# Mutating a minibinder against an IrrE N-terminal-like protein

The target is a bacterial IrrE N-terminal-like domain-containing protein.

Target sequence: MLDPKEFKSPFIKIEDIRTSADEFRAKYWPQDTIPVDIFDIIEFGLDIEIRTILNLREAGDVDALLLGDLKTIVLDQNDFLNDRAQNRLRFSIAHEIGHVVLHSDVFKKISYSSIEEWIQFFQNIPEDQYTWIEQHAYEFAGRLLVPREKLIEKLNDTVLIAENAGFDSWDTSGESTREYIAHAIAPGFEVSAQVIEKRLIRENLWPPPTAKQTP

Starting binder: MTEEEIQSKLNGPFGRYFTRMAEKFIKIHDVDKISGDEELKKTLRKMLNAKGFGEETFQIIYTALLELLAQ

Structure prediction before any mutation:
Amino acid sequence: MLDPKEFKSPFIKIEDIRTSADEFRAKYWPQDTIPVDIFDIIEFGLDIEIRTILNLREAGDVDALLLGDLKTIVLDQNDFLNDRAQNRLRFSIAHEIGHVVLHSDVFKKISYSSIEEWIQFFQNIPEDQYTWIEQHAYEFAGRLLVPREKLIEKLNDTVLIAENAGFDSWDTSGESTREYIAHAIAPGFEVSAQVIEKRLIRENLWPPPTAKQTP
Amino acid sequence: MTEEEIQSKLNGPFGRYFTRMAEKFIKIHDVDKISGDEELKKTLRKMLNAKGFGEETFQIIYTALLELLAQ
């Protein structure tokens, strides 16, 4: 049994995480459309079982939980049918898939006899190691659900619409402008505006070129 | 759930998942040998209860199942 204090995250370059997400999407979602239907991919592409339990959020302070068999994702029963929770839940599931793709070798070393022991293992690993695996999974999920080329296309379309509506000279350095644009983009991907904002920054797509600057 | 609420879920973001669960049920079970609606519901509930799914999810998937069988 692995001692939690001895847990070590693999070292993974951000570019390799993005390549892994792009390759995963190409394999399991070859139609290359948005939104990416993560529920369909899990159950029917990966043969990962979705289960629900009551009060998962109270028990583990998580939206979704990959079990140590790497074949089961548990959701909170109340969130599963809640339309307001669906974008958050979709992202959380993509995050757990990041662990399947990037961290399976280290996760397979962990023995447990209950969901509580599984949760407690990760509560007891060194905080920096937990931060690394969570950052890996977060980058994977964002890249998976928000394909770079689709994001560029939607950004350009949205900037054009905004400029046609009277944004003659807009301050692209302003966070409120980025938030407004992200809210317009996010529904097409079925993610939160916050996810889009972070993808724009992380992908070096903000500030956008304006249509007026392009000859 | 009302019929209107069920159709909203089938047309919503999880609708494809629910429909494909009904298709999975048909593939796994020999539905021609199921002797009536009550046995059909019982068999489906057993499958869904194993996943922790509740009565609302059952009603949605059962509706999808009946629509597939009517085709």

All structures and binding outcomes here were computed, not measured.

## The first two helices and the loop between them

The first candidate changed the starting binder in two places: K to W at position 9 and F to V at position 53. K9 had formed a salt bridge with the target's D83 and a hydrogen bond to its L81 backbone, while F53 rested against target T52 and F80. Predicted affinity sank far below that of the starting design, which remained the current lead. No reliable bound structure emerged, so neither mutation could be singled out.

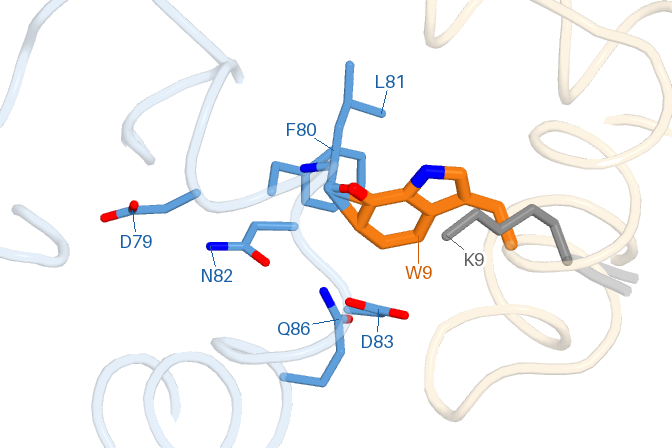
K to W at position 9 near target L81 and D83, with the old side chain in gray, the new one in orange and target residues in blue. These views use one predicted model apiece and draw its polar contacts as dashes; only those that persist from model to model count as bonds in the text.

Next came R to E at position 20, in the binder's second helix. R20 had lain against target F44 and formed a salt bridge with D40. Taken alone, this variant was predicted to bind far less tightly than the current lead, and was dropped. Its placement on the target was uncertain, but putting a negative charge opposite D40 probably turned attraction into repulsion.

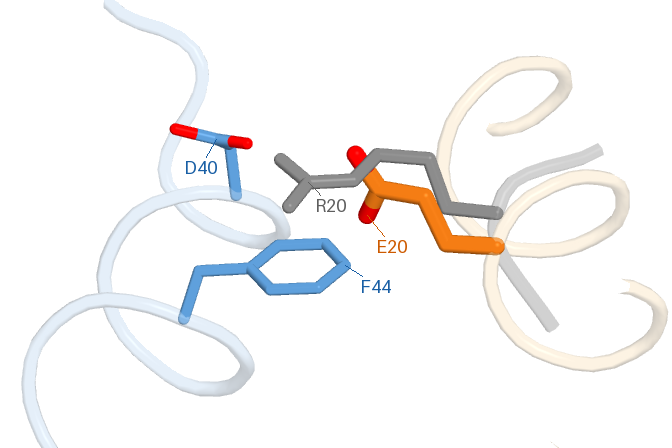
R to E at position 20, with target D40 and F44.

The third candidate combined P to K at position 13 with F to L at position 14. P13, in a loop, had only grazed target R90 and E190, and F14 had sat against F39 and Q86. Predicted binding improved greatly, and the pair became the current lead.

K13 reached target Q86 and E190 and hydrogen-bonded to N87, while L14 kept the old contacts and added F80. Elsewhere, binder Y17 gained a hydrogen bond to target E43, F18 reached target L81, and K51 lost its salt bridge to target E49. Lysine may suit the polar surface near acidic E190, and the smaller leucine may let the helix settle better, but their contributions were never separated.

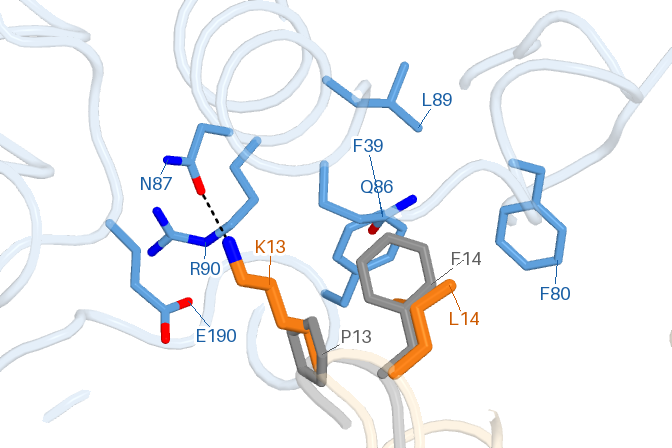
P to K at position 13 and F to L at position 14, with target F39, F80, Q86, N87 and E190.

On that background came K to L at position 13 and K to N at position 24. K13 had the contacts just described, and K24 formed a salt bridge with target E43. Affinity was predicted to fall far below the current lead's, so both lysines stayed. L13 still touched Q86 and E190 but lost the bond to N87, and N24 touched F44 instead of pairing with E43. Binder K51 regained its bridge to E49, yet removing two positive charges near acidic residues plausibly cost more.

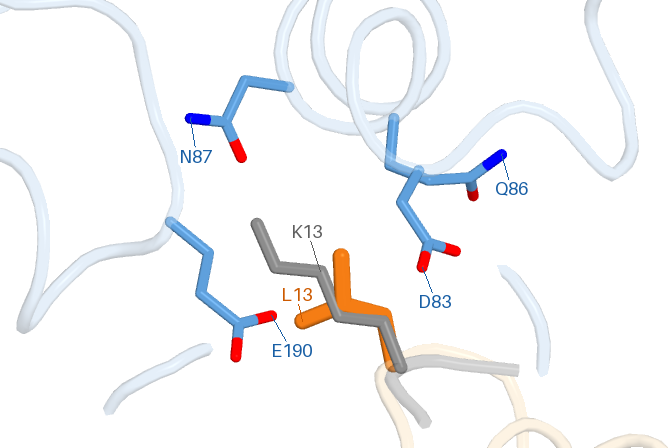
K to L at position 13, with target Q86, N87 and E190.

## Around the target's strand

The next candidate carried R to K at position 16 and F to Y at position 53. R16 had formed salt bridges with target D37 and D40, and F53 had nestled against I50, T52 and F80. In the prediction, this variant bound less tightly than the current lead, and it was set aside. K16 only brushed W29, D37 and D40, while Y53 lost touch with I50. Lysine's shorter reach or tyrosine's extra hydroxyl could each have been responsible.

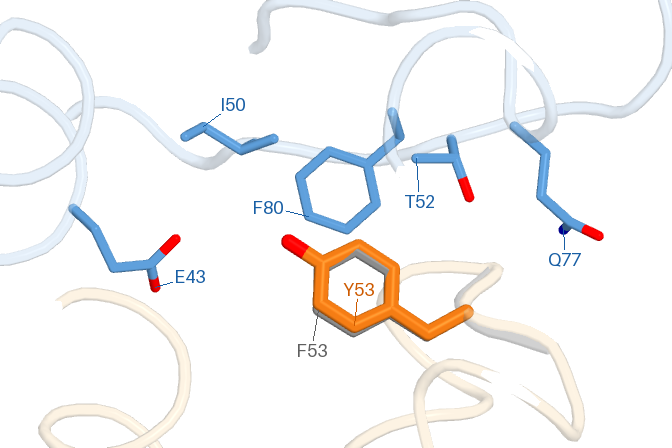
F to Y at position 53, with target I50, T52 and F80.

K to R at position 51 altered the binder's third helix. K51 had formed a salt bridge with target E43, a hydrogen bond to the I50 backbone and a backbone-to-backbone bond with T52. Computed binding improved, making this the current lead. The arginine kept all those interactions and also lay against E49 and the target's own R51. Binder I60 came into contact with target L81 as well. Arginine's longer, flat-ended side chain probably covered more of the strand while keeping the useful charge.

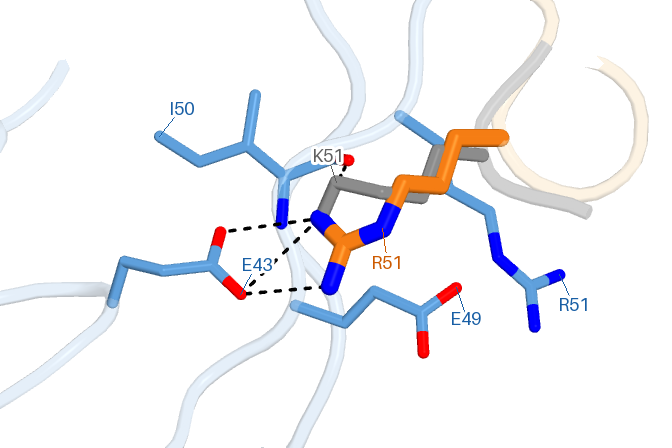
K to R at binder position 51, with the target's E43, E49, I50 and R51.

## The rim and the target's acidic helix

I to S at position 34 changed a binder loop residue that had no lasting contact with the target. The variant's predicted affinity stayed level with the current lead's, and it was not kept. S34 also stayed clear of the target. Binder I60 lost its contact with L81, suggesting that this contact mattered little.

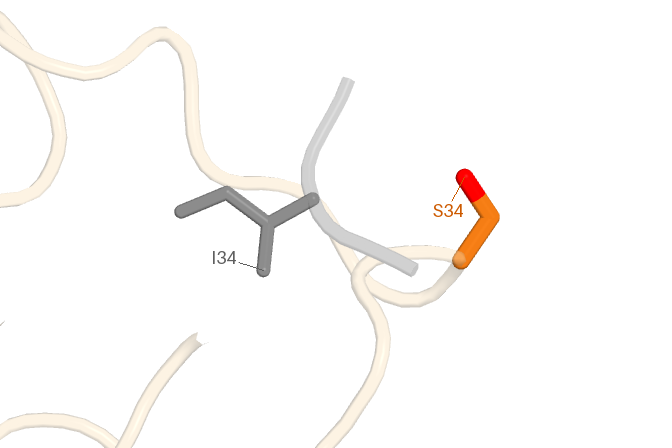
I to S at position 34, with the old binder laid onto the new pose and no target residue near enough to draw.

Another candidate paired K to H at position 9 with R to K at position 20. K9 had engaged target D83 and the L81 backbone, and R20 had engaged D40 and F44. The pair was expected to bind about as tightly as the current lead, which stayed in place. H9 gave up its predecessor's polar bonds and simply leaned on L81. K20 preserved both the D40 salt bridge and the F44 contact, so lysine appeared able to do arginine's job here.

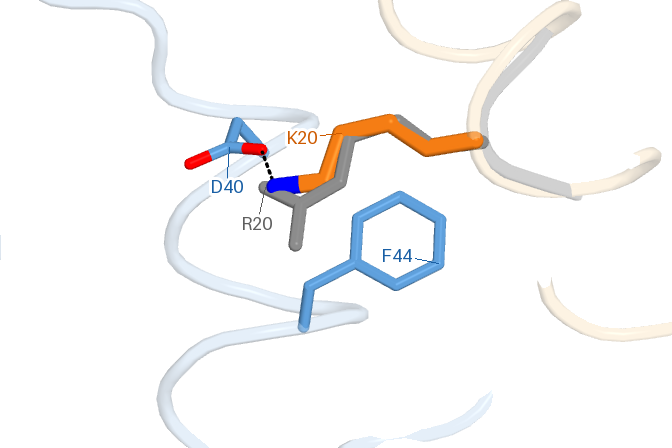
R to K at position 20, with target D40 and F44.

E to D at position 56 shortened a residue in the binder's fourth helix that only skimmed target L81. Predicted binding held, and the lead was unchanged. D56 skimmed L81 too, with the same charge and apparently little at stake.

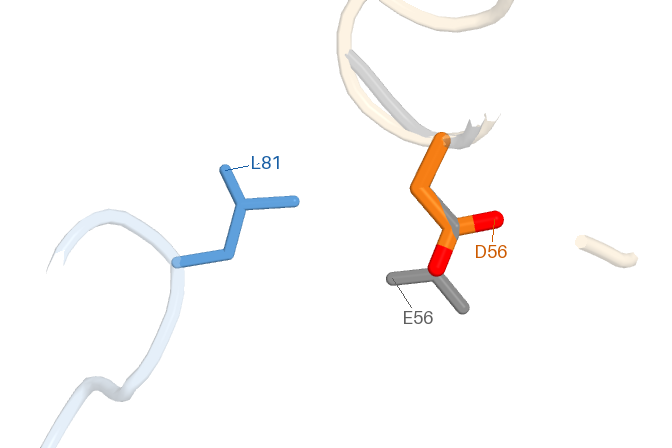
E to D at position 56, with target L81.

R to K at position 20 was then tried by itself, again replacing the binder's partner for target D40 and F44. Its computed affinity stayed about level with the current lead's, and R20 was retained. Lysine again made the salt bridge and touched F44, supporting the idea that a positive charge on a long side chain was what counted.

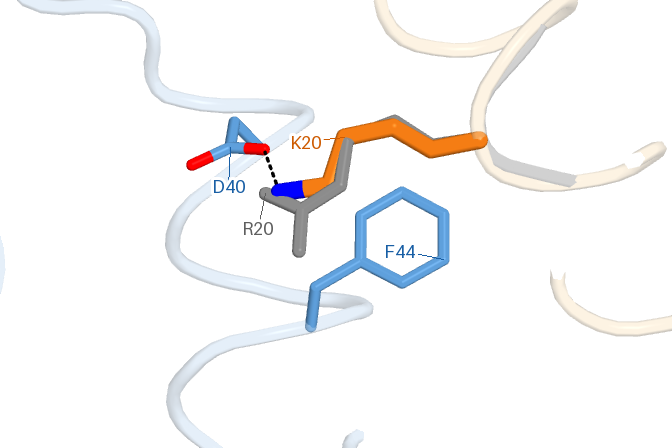
The single mutation R to K at position 20, with target D40 and F44.

## The central patch and the binder's periphery

The following candidate joined K to L at position 13 with F to L at position 18. In the current lead, K13 lay against target Q86 and E190, and F18 against F80 and L81. This variant was predicted to bind far less tightly, and was discarded.

L13 shifted toward target P35, D37 and R90 while still touching E190, and L18 hardly reached F80. Binder R16 lost its salt bridge to D40, though binder R51 gained one to E49. Losing either the charge or the aromatic ring could explain the drop. Both candidates containing L13 fared poorly, but each carried a second mutation.

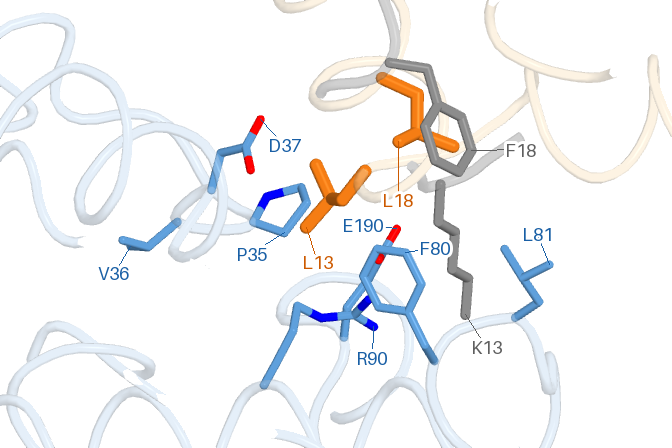
K to L at position 13 and F to L at position 18, with target P35, D37, F80, L81, R90 and E190.

T to V at position 63 changed a fourth-helix residue that sat off the interface. Modelled binding held, and the mutation was not adopted. Valine, similar in shape to threonine, found no steady partner on the target either.

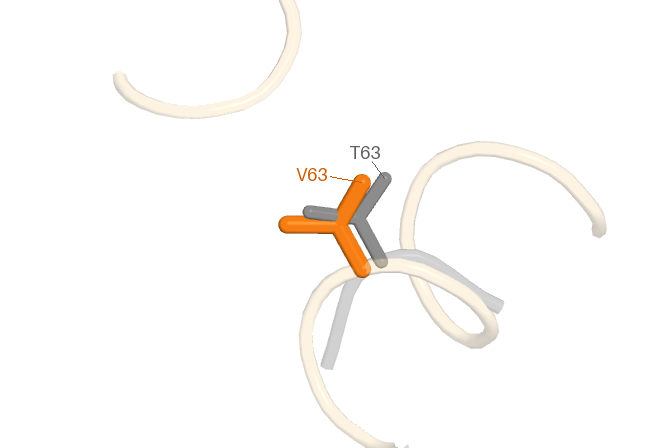
T to V at position 63, with no target residue close enough to show.

R to K at position 20 returned alongside R to K at position 45. R20 had contacted target D40 and F44, whereas R45, in the third helix, made no persistent contact. Predicted affinity remained level with the current lead's, so both arginines stayed. K20 still paired with D40 and touched F44, and K45 remained uninvolved, which probably explains why little changed.

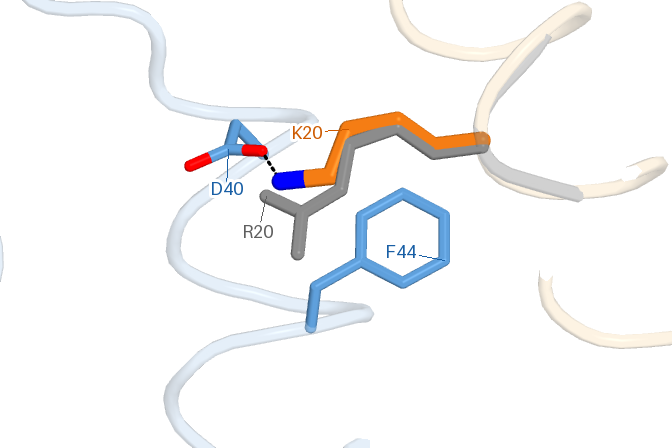
R to K at position 20, beside target D40 and F44.

Then came R to Y at position 20 with I to V at position 60. R20 had supplied its salt bridge to target D40 and lain against F44, and I60 had touched L81. The variant was expected to bind far less tightly than the current lead, and was left behind.

Y20 touched F44 but no longer engaged D40, V60 fell out of contact, and binder Y17 and M21 both lost F44. The uncharged, bulky tyrosine is the likelier cause, since the I60 contact had vanished earlier at no clear cost. Still, neither mutation was tested alone.

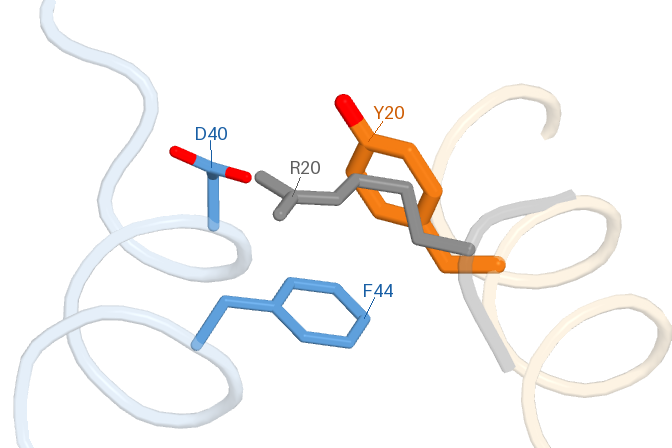
R to Y at position 20, with target D40 and F44.

K to H at position 9 was also tried alone, replacing the lysine that bonded to target D83 and the L81 backbone. Predicted binding held, and the lead kept K9. Histidine again just rested against L81. Either that contact compensated, or the lysine's polar bonds had been worth little, as is common where water competes for them.

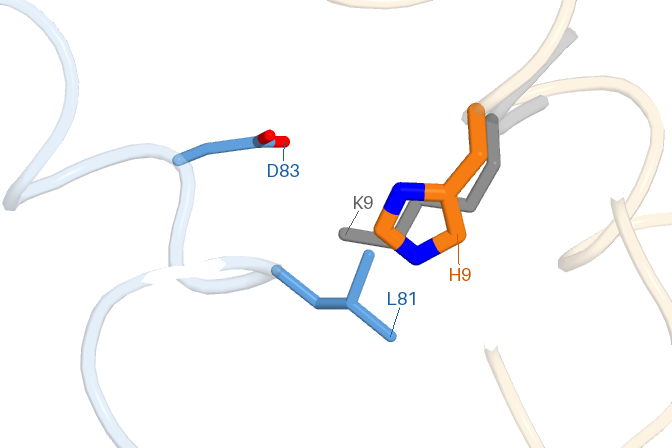
K to H at position 9, with target L81 and D83.

F to T at position 18 replaced the binder ring that lay against target F80 and L81. Computed affinity sank far below the current lead's, and F18 stayed. T18 made no lasting contact with the target. A small polar side chain probably could not fill this hydrophobic spot, which also fits the shorter reach of leucine seen earlier.

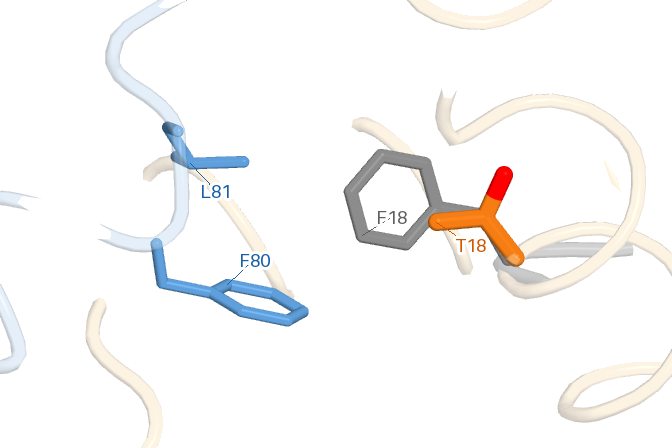
F to T at position 18, with target F80 and L81.

V to I at position 31 slightly enlarged a binder loop residue away from the interface. Taken alone, it was predicted to bind about as tightly as the current lead, and was not carried forward. I31 did not engage the target either.

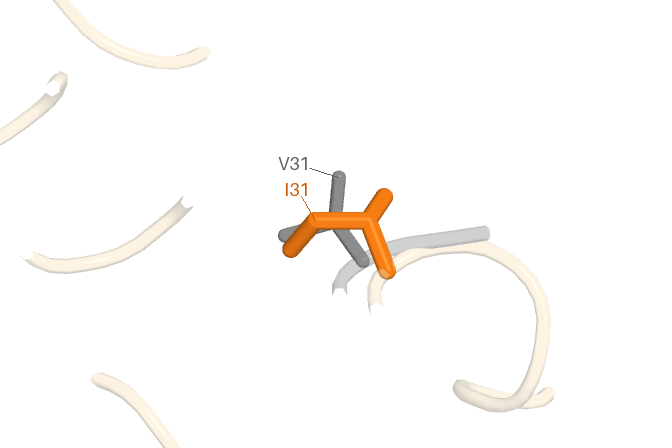
V to I at position 31, with no target residue within drawing range.

## The whole interface

The best design carried P to K at position 13, F to L at position 14 and K to R at position 51. It was predicted to bind far better than the start, with a confidently modelled interface.

Final binder: MTEEEIQSKLNGKLGRYFTRMAEKFIKIHDVDKISGDEELKKTLRKMLNARGFGEETFQIIYTALLELLAQ

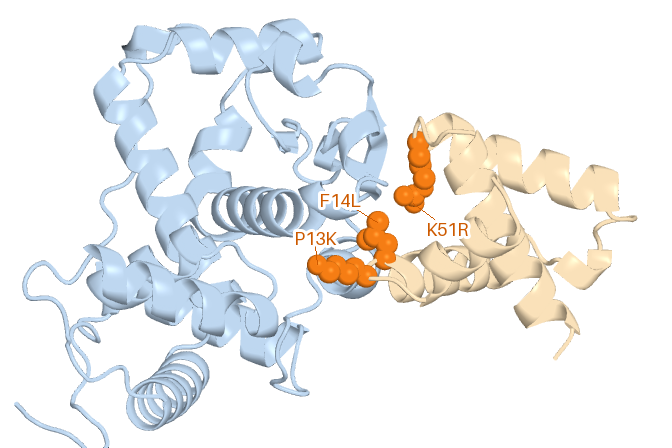
The final complex, with the target in pale blue, the binder in pale orange and side chains that differ from the start as orange spheres.

The predictions favor a hydrophobic center covering target F39, F44, I50, F80 and L81, supplied by binder L14, Y17, F18, M21 and F53. The evidence for a large nonpolar side chain is clearest at position 18. Y17 and M21 were never mutated, so their roles rest on modelled contacts alone.

Around that center, the predictions favor positive charges facing the target's acidic residues. Binder position 20 took either R or K opposite D40, and position 51 did better with R beside E43 and the strand, which binder residues 51 and 52 also gripped through their backbones. K13 near target E190, R16 near D40 and K24 near E43 fit the pattern, though they were only changed in pairs.

The predictions argue against an acid at position 20, a smaller side chain at 18 and, less directly, stripping the charge from 13, 20 or 24. Histidine at 9 and the substitutions tried at 31, 34, 45, 56 and 63 were tolerated but brought no predicted gain.